The target is cyclopropane-fatty-acyl-phospholipid synthase from Actinomycetes: MNENGTEVSDTRSAAWDEYAQTKPQRRTTNARGESTWFNWTQYADHGPGADVLALKPGETALDLGCGAGGNAAHLASLGVRAVGIDLSPKQLAKARDRWSDVDGMELHQGDALAYLGETYTVFDAIYSVFGAGWFSDPGLLLPIVHANLKPGGVFAFSQRPPVEGCYGCQASYIPRGPDEDPAVVKRWDYEPDVWALILKEHGYVDVSASVIAPPPGTRRTGTLFVRGVQGG

The starting binder is a 120-residue nanobody: QLQLVESGGGLVQAGGSMRLSCAASGTFDIDIMGWHRQAPGKQRELVARIHNDYAYYDDSVKGRFTISRDNTKNTVYLQMNSLKVEDTAVYYCAASLAEDSGRMSAKIYWGQGTQVTVSS

Predicted structure:
Amino acid sequence: MNENGTEVSDTRSAAWDEYAQTKPQRRTTNARGESTWFNWTQYADHGPGADVLALKPGETALDLGCGAGGNAAHLASLGVRAVGIDLSPKQLAKARDRWSDVDGMELHQGDALAYLGETYTVFDAIYSVFGAGWFSDPGLLLPIVHANLKPGGVFAFSQRPPVEGCYGCQASYIPRGPDEDPAVVKRWDYEPDVWALILKEHGYVDVSASVIAPPPGTRRTGTLFVRGVQGG
Amino acid sequence: QLQLVESGGGLVQAGGSMRLSCAASGTFDIDIMGWHRQAPGKQRELVARIHNDYAYYDDSVKGRFTISRDNTKNTVYLQMNSLKVEDTAVYYCAASLAEDSGRMSAKIYWGQGTQVTVSS
């Protein structure tokens, strides 16, 4: 079975769906009273916003692992044509239910690499927030993302920083019901400077990679944030 | 109206080579071109596609097939080497237009197909 094999996709979809049932919905408003917002980190009211994607109204963006659609909905509220893809039908059902009044969103259920390989749409920006960018082999993901970005388009992603000494392809376990073994998925972890080199090797320019510091408080982890531009 | 015309199909022995061509009619500004195939009893599947100079290949054909494009002739090619019996299918040319590139789902224009048969 290859990384894009049907059995792997079916197992991941079911596991992510079960996981999605336990997650609380995003708040109805943020601390500034806004009904939509863009969030890169695991913390409320934290980190940079959508402006790192350099999108203008009328441009098109792709959310790789869009979950319940909060970031895509925010982009759509700014006039961006937002496309979201996620393996979890239940996350997408939550997204369609919550964002039914937001025009300019299109949501697809499926595997991110398969979608990128099949679409004849090119994007002004592609992004992944704790999503498919973390759970896809960068040797497969970065070339196909590059091929689906317009020249000058932005690719950006965020995820947890690596655990020291635990680099490359790592196992991740998704809890399932009490009578089932946890599902195993793969994730890719590297230090920021290594991510920067990986992107440069795949034709991205203006590359930055860093860990966004967590909010003040006890022993919280930061957020790995990586950004590059399609160099042509 | 955009029309795509495939040529180059036919019968070939396993291990052999074949080159498909697809010419686009008219003066359309074509964005992405690609090749898909449909084996008997199966759904149509992507084989390869090309956008600018960036080619993408299905895993089943990587290293054996090469897609290339001549923009001066609005023509896309598929060089197929080391052919296997399982490559037997109708091969379809596909294209999208630049005027559709800002749309969420670009319209795909299809050729009529050319049969490729690989015999053992």

The site centers on target Tyr120, which meets binder Ile32, His36, Arg49, Ala94, Ser96 and Ile108. On one side, the binder's CDR2 reaches the target helix carrying Ile144 and Ala147. On the other, CDR3 lies against the target strands carrying Arg81, Val83 and Glu106. Numbering is sequential along each chain, not an antibody scheme. All structures and binding effects here are computed, not measured in a laboratory.

## Design 1: S105T

Binder Ser105, in CDR3, hydrogen-bonds to target Glu106. True or false: S105T is predicted to outperform the starting design in binding the target.

True, it is predicted to outperform it, and becomes the running best. Thr105 only grazes target Glu106 and Thr121, so the contacts do not explain the gain. Its branched side chain may steady the loop.

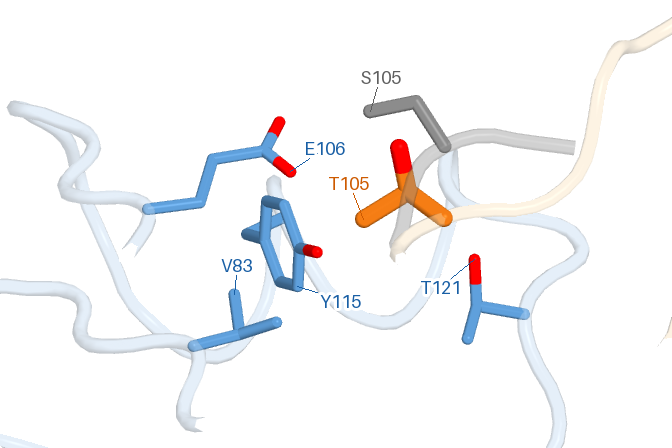
S105T, with the old side chain in gray, the new one in orange, and target Val83, Glu106, Tyr115 and Thr121 in blue. Each close-up shows one of several predicted models, with close polar atoms joined by dashes; the text follows the consensus of the predictions, so the two can differ.

## Design 2: S101Q

Binder Ser101, also in CDR3, has no lasting contact with the target. Is the predicted effect of S101Q on affinity positive, negative, or null?

Positive, and the swap joins S105T in the running best. Gln101 hydrogen-bonds to the backbone of target Tyr120 and Val122 and rests against Val122, although binder Ala106 loses its packing with Tyr120. The longer side chain probably carries its amide to backbone groups that serine cannot reach.

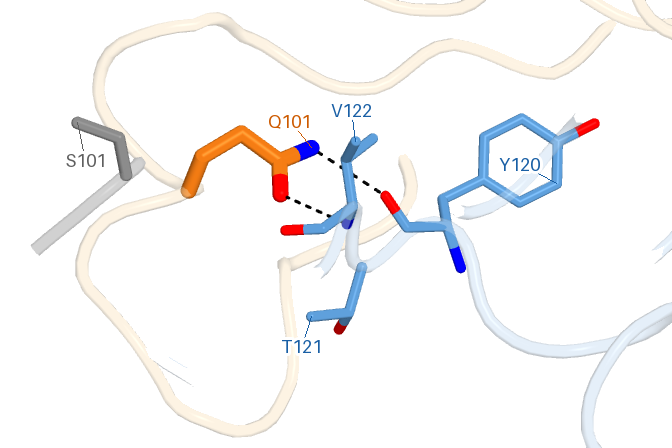
S101Q beside target Tyr120, Thr121 and Val122.

## Design 3: M104I

In CDR3, binder Met104 lies across target Arg81, Val83, Gly104, Met105 and Glu106, and its backbone hydrogen-bonds to target Thr121. In your opinion, does M104I push predicted affinity up or down?

Down, so Met104 stays. Ile104 keeps target Arg81, Gly104 and Glu106 but loses the rest, while binder Thr105 settles against target Val83 and Glu106. A shorter, branched side chain seems less able to follow these strands than flexible methionine.

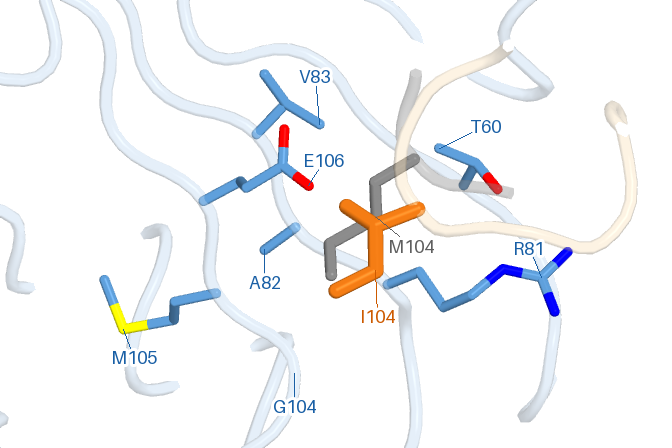
M104I with target residues including Arg81, Val83, Met105 and Glu106.

## Design 4: S96F

Consider S96F, at a CDR3 serine that sits against target Tyr120. Is it expected to raise, lower, or preserve binding?

It lowers predicted binding sharply and is dropped. The variant cannot be placed reliably on the target, so its contacts are unknown. A plausible reading is that a phenyl ring takes up room that Tyr120 needs.

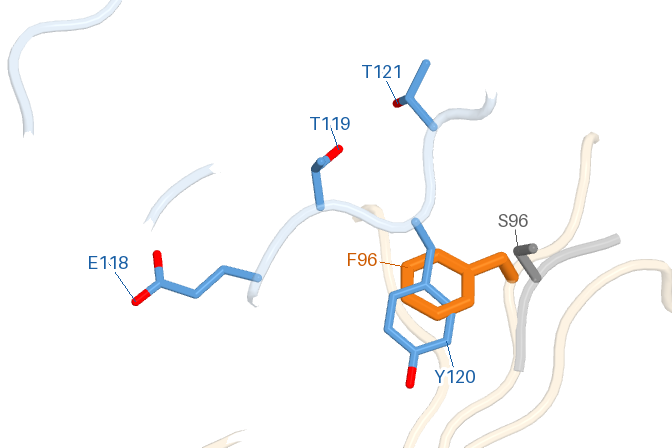
S96F, laid onto the earlier design's pose, with target Glu118, Thr119, Tyr120 and Thr121.

## Design 5: A95K

Binder Ala95, in CDR3, only brushes target Tyr120. True or false: the A95K variant would beat the running best in modelled binding.

False, it is predicted to underperform, and alanine stays. Lys95 finds no stable partner. Contacts shuffle elsewhere, with binder Tyr54 losing target His146 and binder Tyr56 losing target Pro143. The long, charged side chain may disturb the base of the loop while adding nothing at the interface.

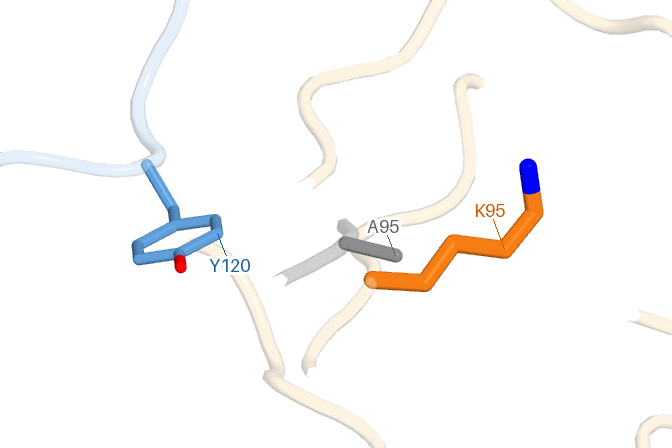
A95K near target Tyr120.

## Design 6: Q101T

Binder Gln101 hydrogen-bonds to the backbone of target Tyr120 and Val122 and leans on Val122. Is the computed effect of Q101T on affinity positive, negative, or null?

Strongly negative, so glutamine stays. Thr101 loses those contacts and merely skims target Lys150. With serine and threonine both faring worse than glutamine, this position appears to need reach as well as polarity.

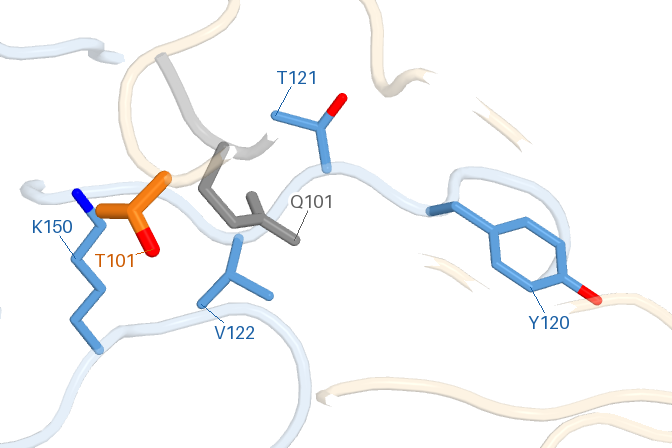
Q101T with target Tyr120, Thr121, Val122 and Lys150.

## Design 7: A106Y

Binder Ala106, in CDR3, packs against target Thr121 and hydrogen-bonds to it through its own backbone. Would you expect A106Y to push affinity up or down?

Down, by a wide predicted margin, and the swap is left behind. The binder shifts on the target, the hydrogen bond disappears, and Tyr106 makes only glancing contact with target Arg81, Glu106, Thr119, Tyr120 and Thr121. Alanine's small size probably lets the loop come close enough for that bond.

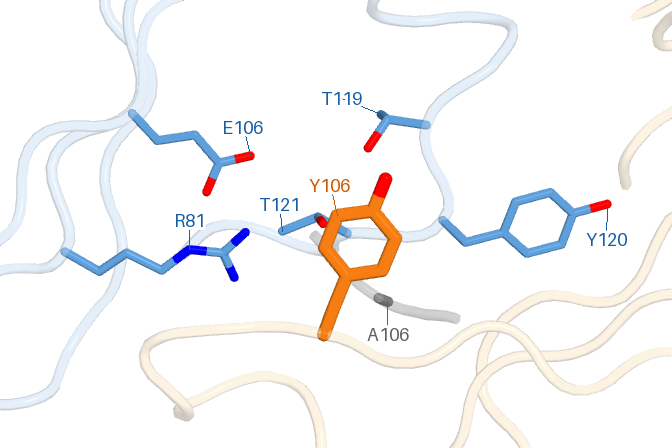
A106Y with target Arg81, Glu106, Thr119, Tyr120 and Thr121.

## Design 8: Y56N

Consider Y56N, at a CDR2 tyrosine that covers target Pro143, Ile144 and Ala147. Does it raise, lower, or preserve modelled binding?

It lowers it, so Tyr56 stays. Asn56 instead meets target Gly117 and hydrogen-bonds to its backbone. Among other changes, binder His36 and Arg49 lose their packing with target Tyr120. The new polar contact apparently cannot replace an aromatic ring lying on a nonpolar stretch of helix.

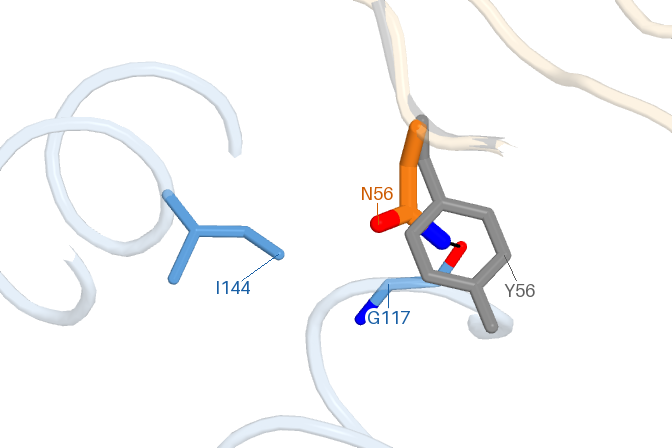
Y56N, with the old binder laid onto the new pose, beside target Gly117 and Ile144.

## Design 9: N52I

Binder Asn52, in CDR2, has only faint contact with target Pro151. True or false: N52I is expected to bind better than the running best.

False, it is expected to bind less well, and is not kept. Ile52 does pack against Pro151, but binder Tyr54 gives up target Ala147 and picks up target Gly232, at the chain's end. That trade may cost more than the new nonpolar contact earns.

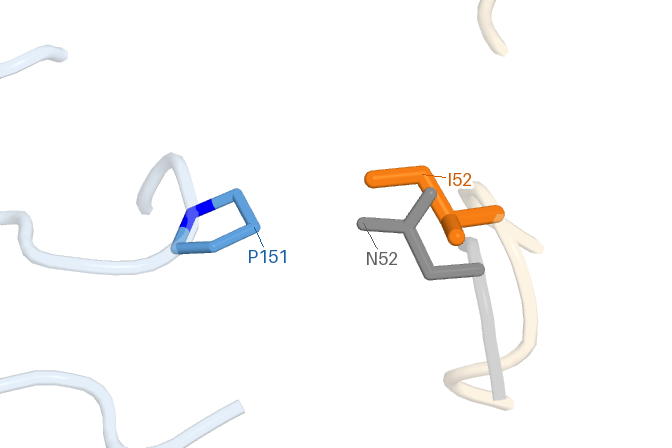
N52I beside target Pro151.

## Design 10: Y56W

Binder Tyr56 still lies on target Pro143, Ile144 and Ala147. Is the predicted effect of Y56W on affinity positive, negative, or null?

Strongly negative, and tyrosine remains. Trp56 hardly reaches Ile144, and binder His36 loses its packing with target Tyr120. Since smaller asparagine and larger tryptophan both fall short, tyrosine's particular size and shape seem to suit this helix.

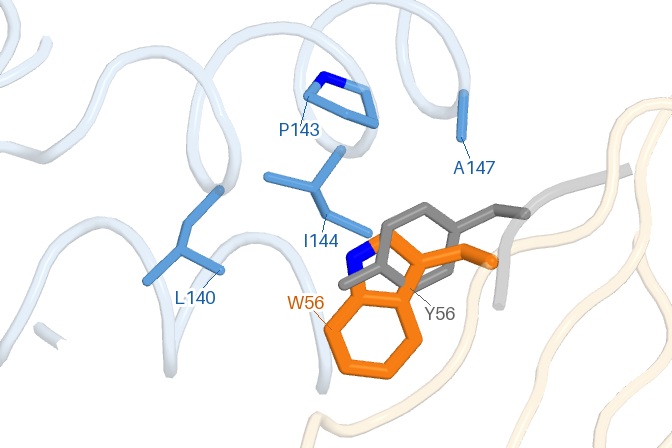
Y56W with target Leu140, Pro143, Ile144 and Ala147.

## Design 11: R103Y

Binder Arg103, in CDR3, lightly touches target Thr60, Arg81 and Thr121. What is your view: does R103Y move computed affinity up or down?

Down, so arginine stays. Tyr103 is similarly loose against Arg81 and Thr121, and nothing changes elsewhere. The contacts do not account for the loss.

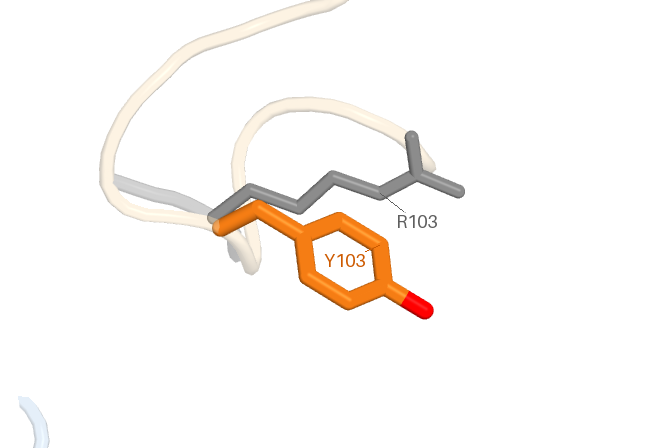
R103Y, with no target residue near enough to be drawn.

## Design 12: I32Y

Consider I32Y, at a CDR1 isoleucine resting against target Tyr120 and Val122. Is it predicted to raise, lower, or preserve binding?

It lowers predicted binding greatly and is discarded. Tyr32 keeps both partners and adds a hydrogen bond to the backbone of target Ala147, but binder His51 loses contact with target Val122. The ring may crowd its neighbor, though the contacts hardly explain so large a drop.

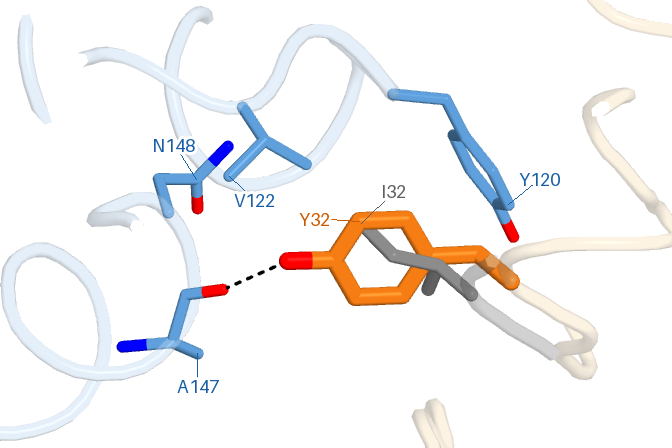
I32Y with target Tyr120, Val122, Ala147 and Asn148.

## Design 13: A94Y

Binder Ala94, at the start of CDR3, sits against target Tyr120. True or false: A94Y would outperform the running best in predicted binding.

False, it is predicted to fall far behind, so alanine stays. No dependable bound arrangement emerges. As with S96F, the likely cause is a large ring intruding on the space for Tyr120.

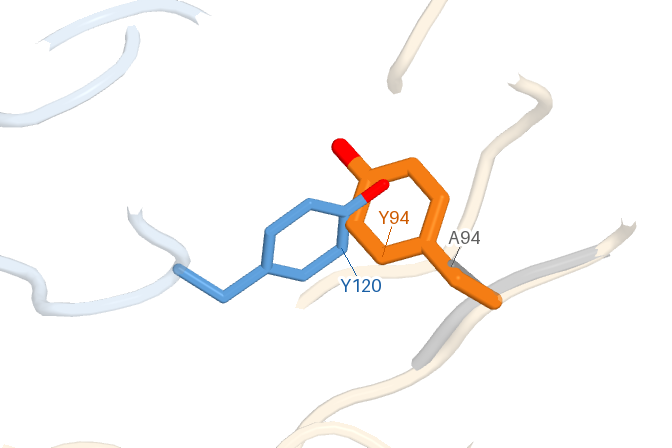
A94Y, laid onto the earlier design's pose, beside target Tyr120.

## Design 14: D31L

Binder Asp31, in CDR1, just grazes target Val122. Is the modelled effect of D31L on affinity positive, negative, or null?

About null, and the running best keeps aspartate. Leu31 packs against Val122, while contacts elsewhere come and go, including losses at target Pro143 and His146. The added packing may be too peripheral to matter, or may be offset by those losses.

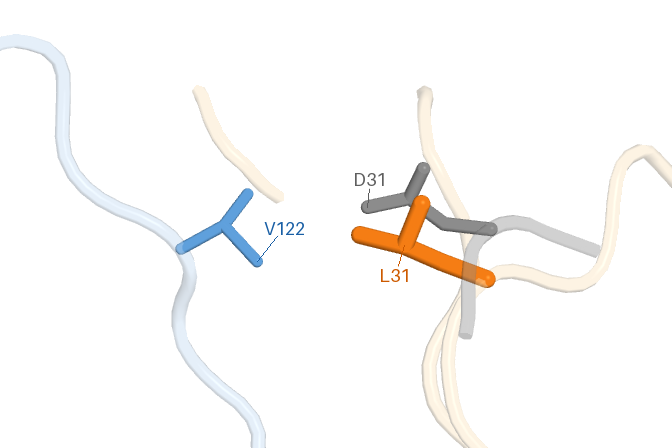
D31L beside target Val122.

## Design 15: H51R

Binder His51, in CDR2, rests on target Val122. I'd welcome your opinion: does H51R push predicted affinity up or down?

Up, and the swap enters the running best. Arg51 keeps the Val122 contact and hydrogen-bonds to the backbone of target Ala147 and Leu149. Among other shifts, binder Tyr54 takes over target Pro143 from binder Tyr56. Arginine's long, positively charged side chain suits the carbonyls exposed at the end of a helix. Histidine also bonds to Ala147 in several designs, so reaching Leu149 is the likelier source of the gain.

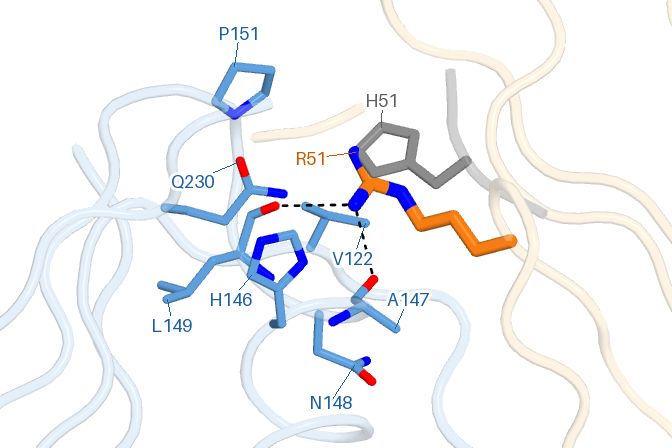
H51R with target residues including Val122, Ala147, Asn148 and Leu149.

## What this target wants

The best design overall is S105T/S101Q/H51R: QLQLVESGGGLVQAGGSMRLSCAASGTFDIDIMGWHRQAPGKQRELVARIRNDYAYYDDSVKGRFTISRDNTKNTVYLQMNSLKVEDTAVYYCAASLAEDQGRMTAKIYWGQGTQVTVSS

It is predicted to bind far better than the starting nanobody, and its interface is modelled with confidence.

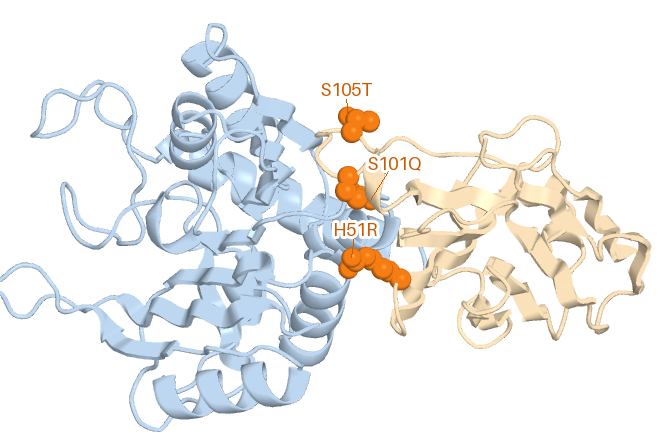
The final complex, with the target in pale blue, the binder in pale orange, and the side chains of S105T/S101Q/H51R as orange spheres.

The predictions favor a close fit around target Tyr120. Binder Ile32, Arg49, Ala94, Ser96, Ala106 and Ile108 pack around it, and binder His36 hydrogen-bonds to it. Small side chains are preferred to aromatic ones at binder positions 94, 96 and 106, and isoleucine to tyrosine at 32.

Nearby, they favor long polar side chains that reach the target's backbone: Gln101 for target Tyr120 and Val122, and Arg51 for target Ala147 and Leu149. Binder Arg49 does similar work at target Leu116, Gly117 and Thr119, though no swap tests it.

On the flanks, they favor binder Tyr56 against the target helix, with flexible Met104 and neighboring Thr105 against the target strands. In the final model, that threonine hydrogen-bonds to target Glu106.

The predictions argue against adding bulk around target Tyr120, shortening binder residues 101 or 104, and resizing binder residue 56. They also caution against treating lightly engaged positions as easy gains, since the swaps at binder positions 52, 95 and 103 lower predicted binding and the one at 31 leaves it about the same.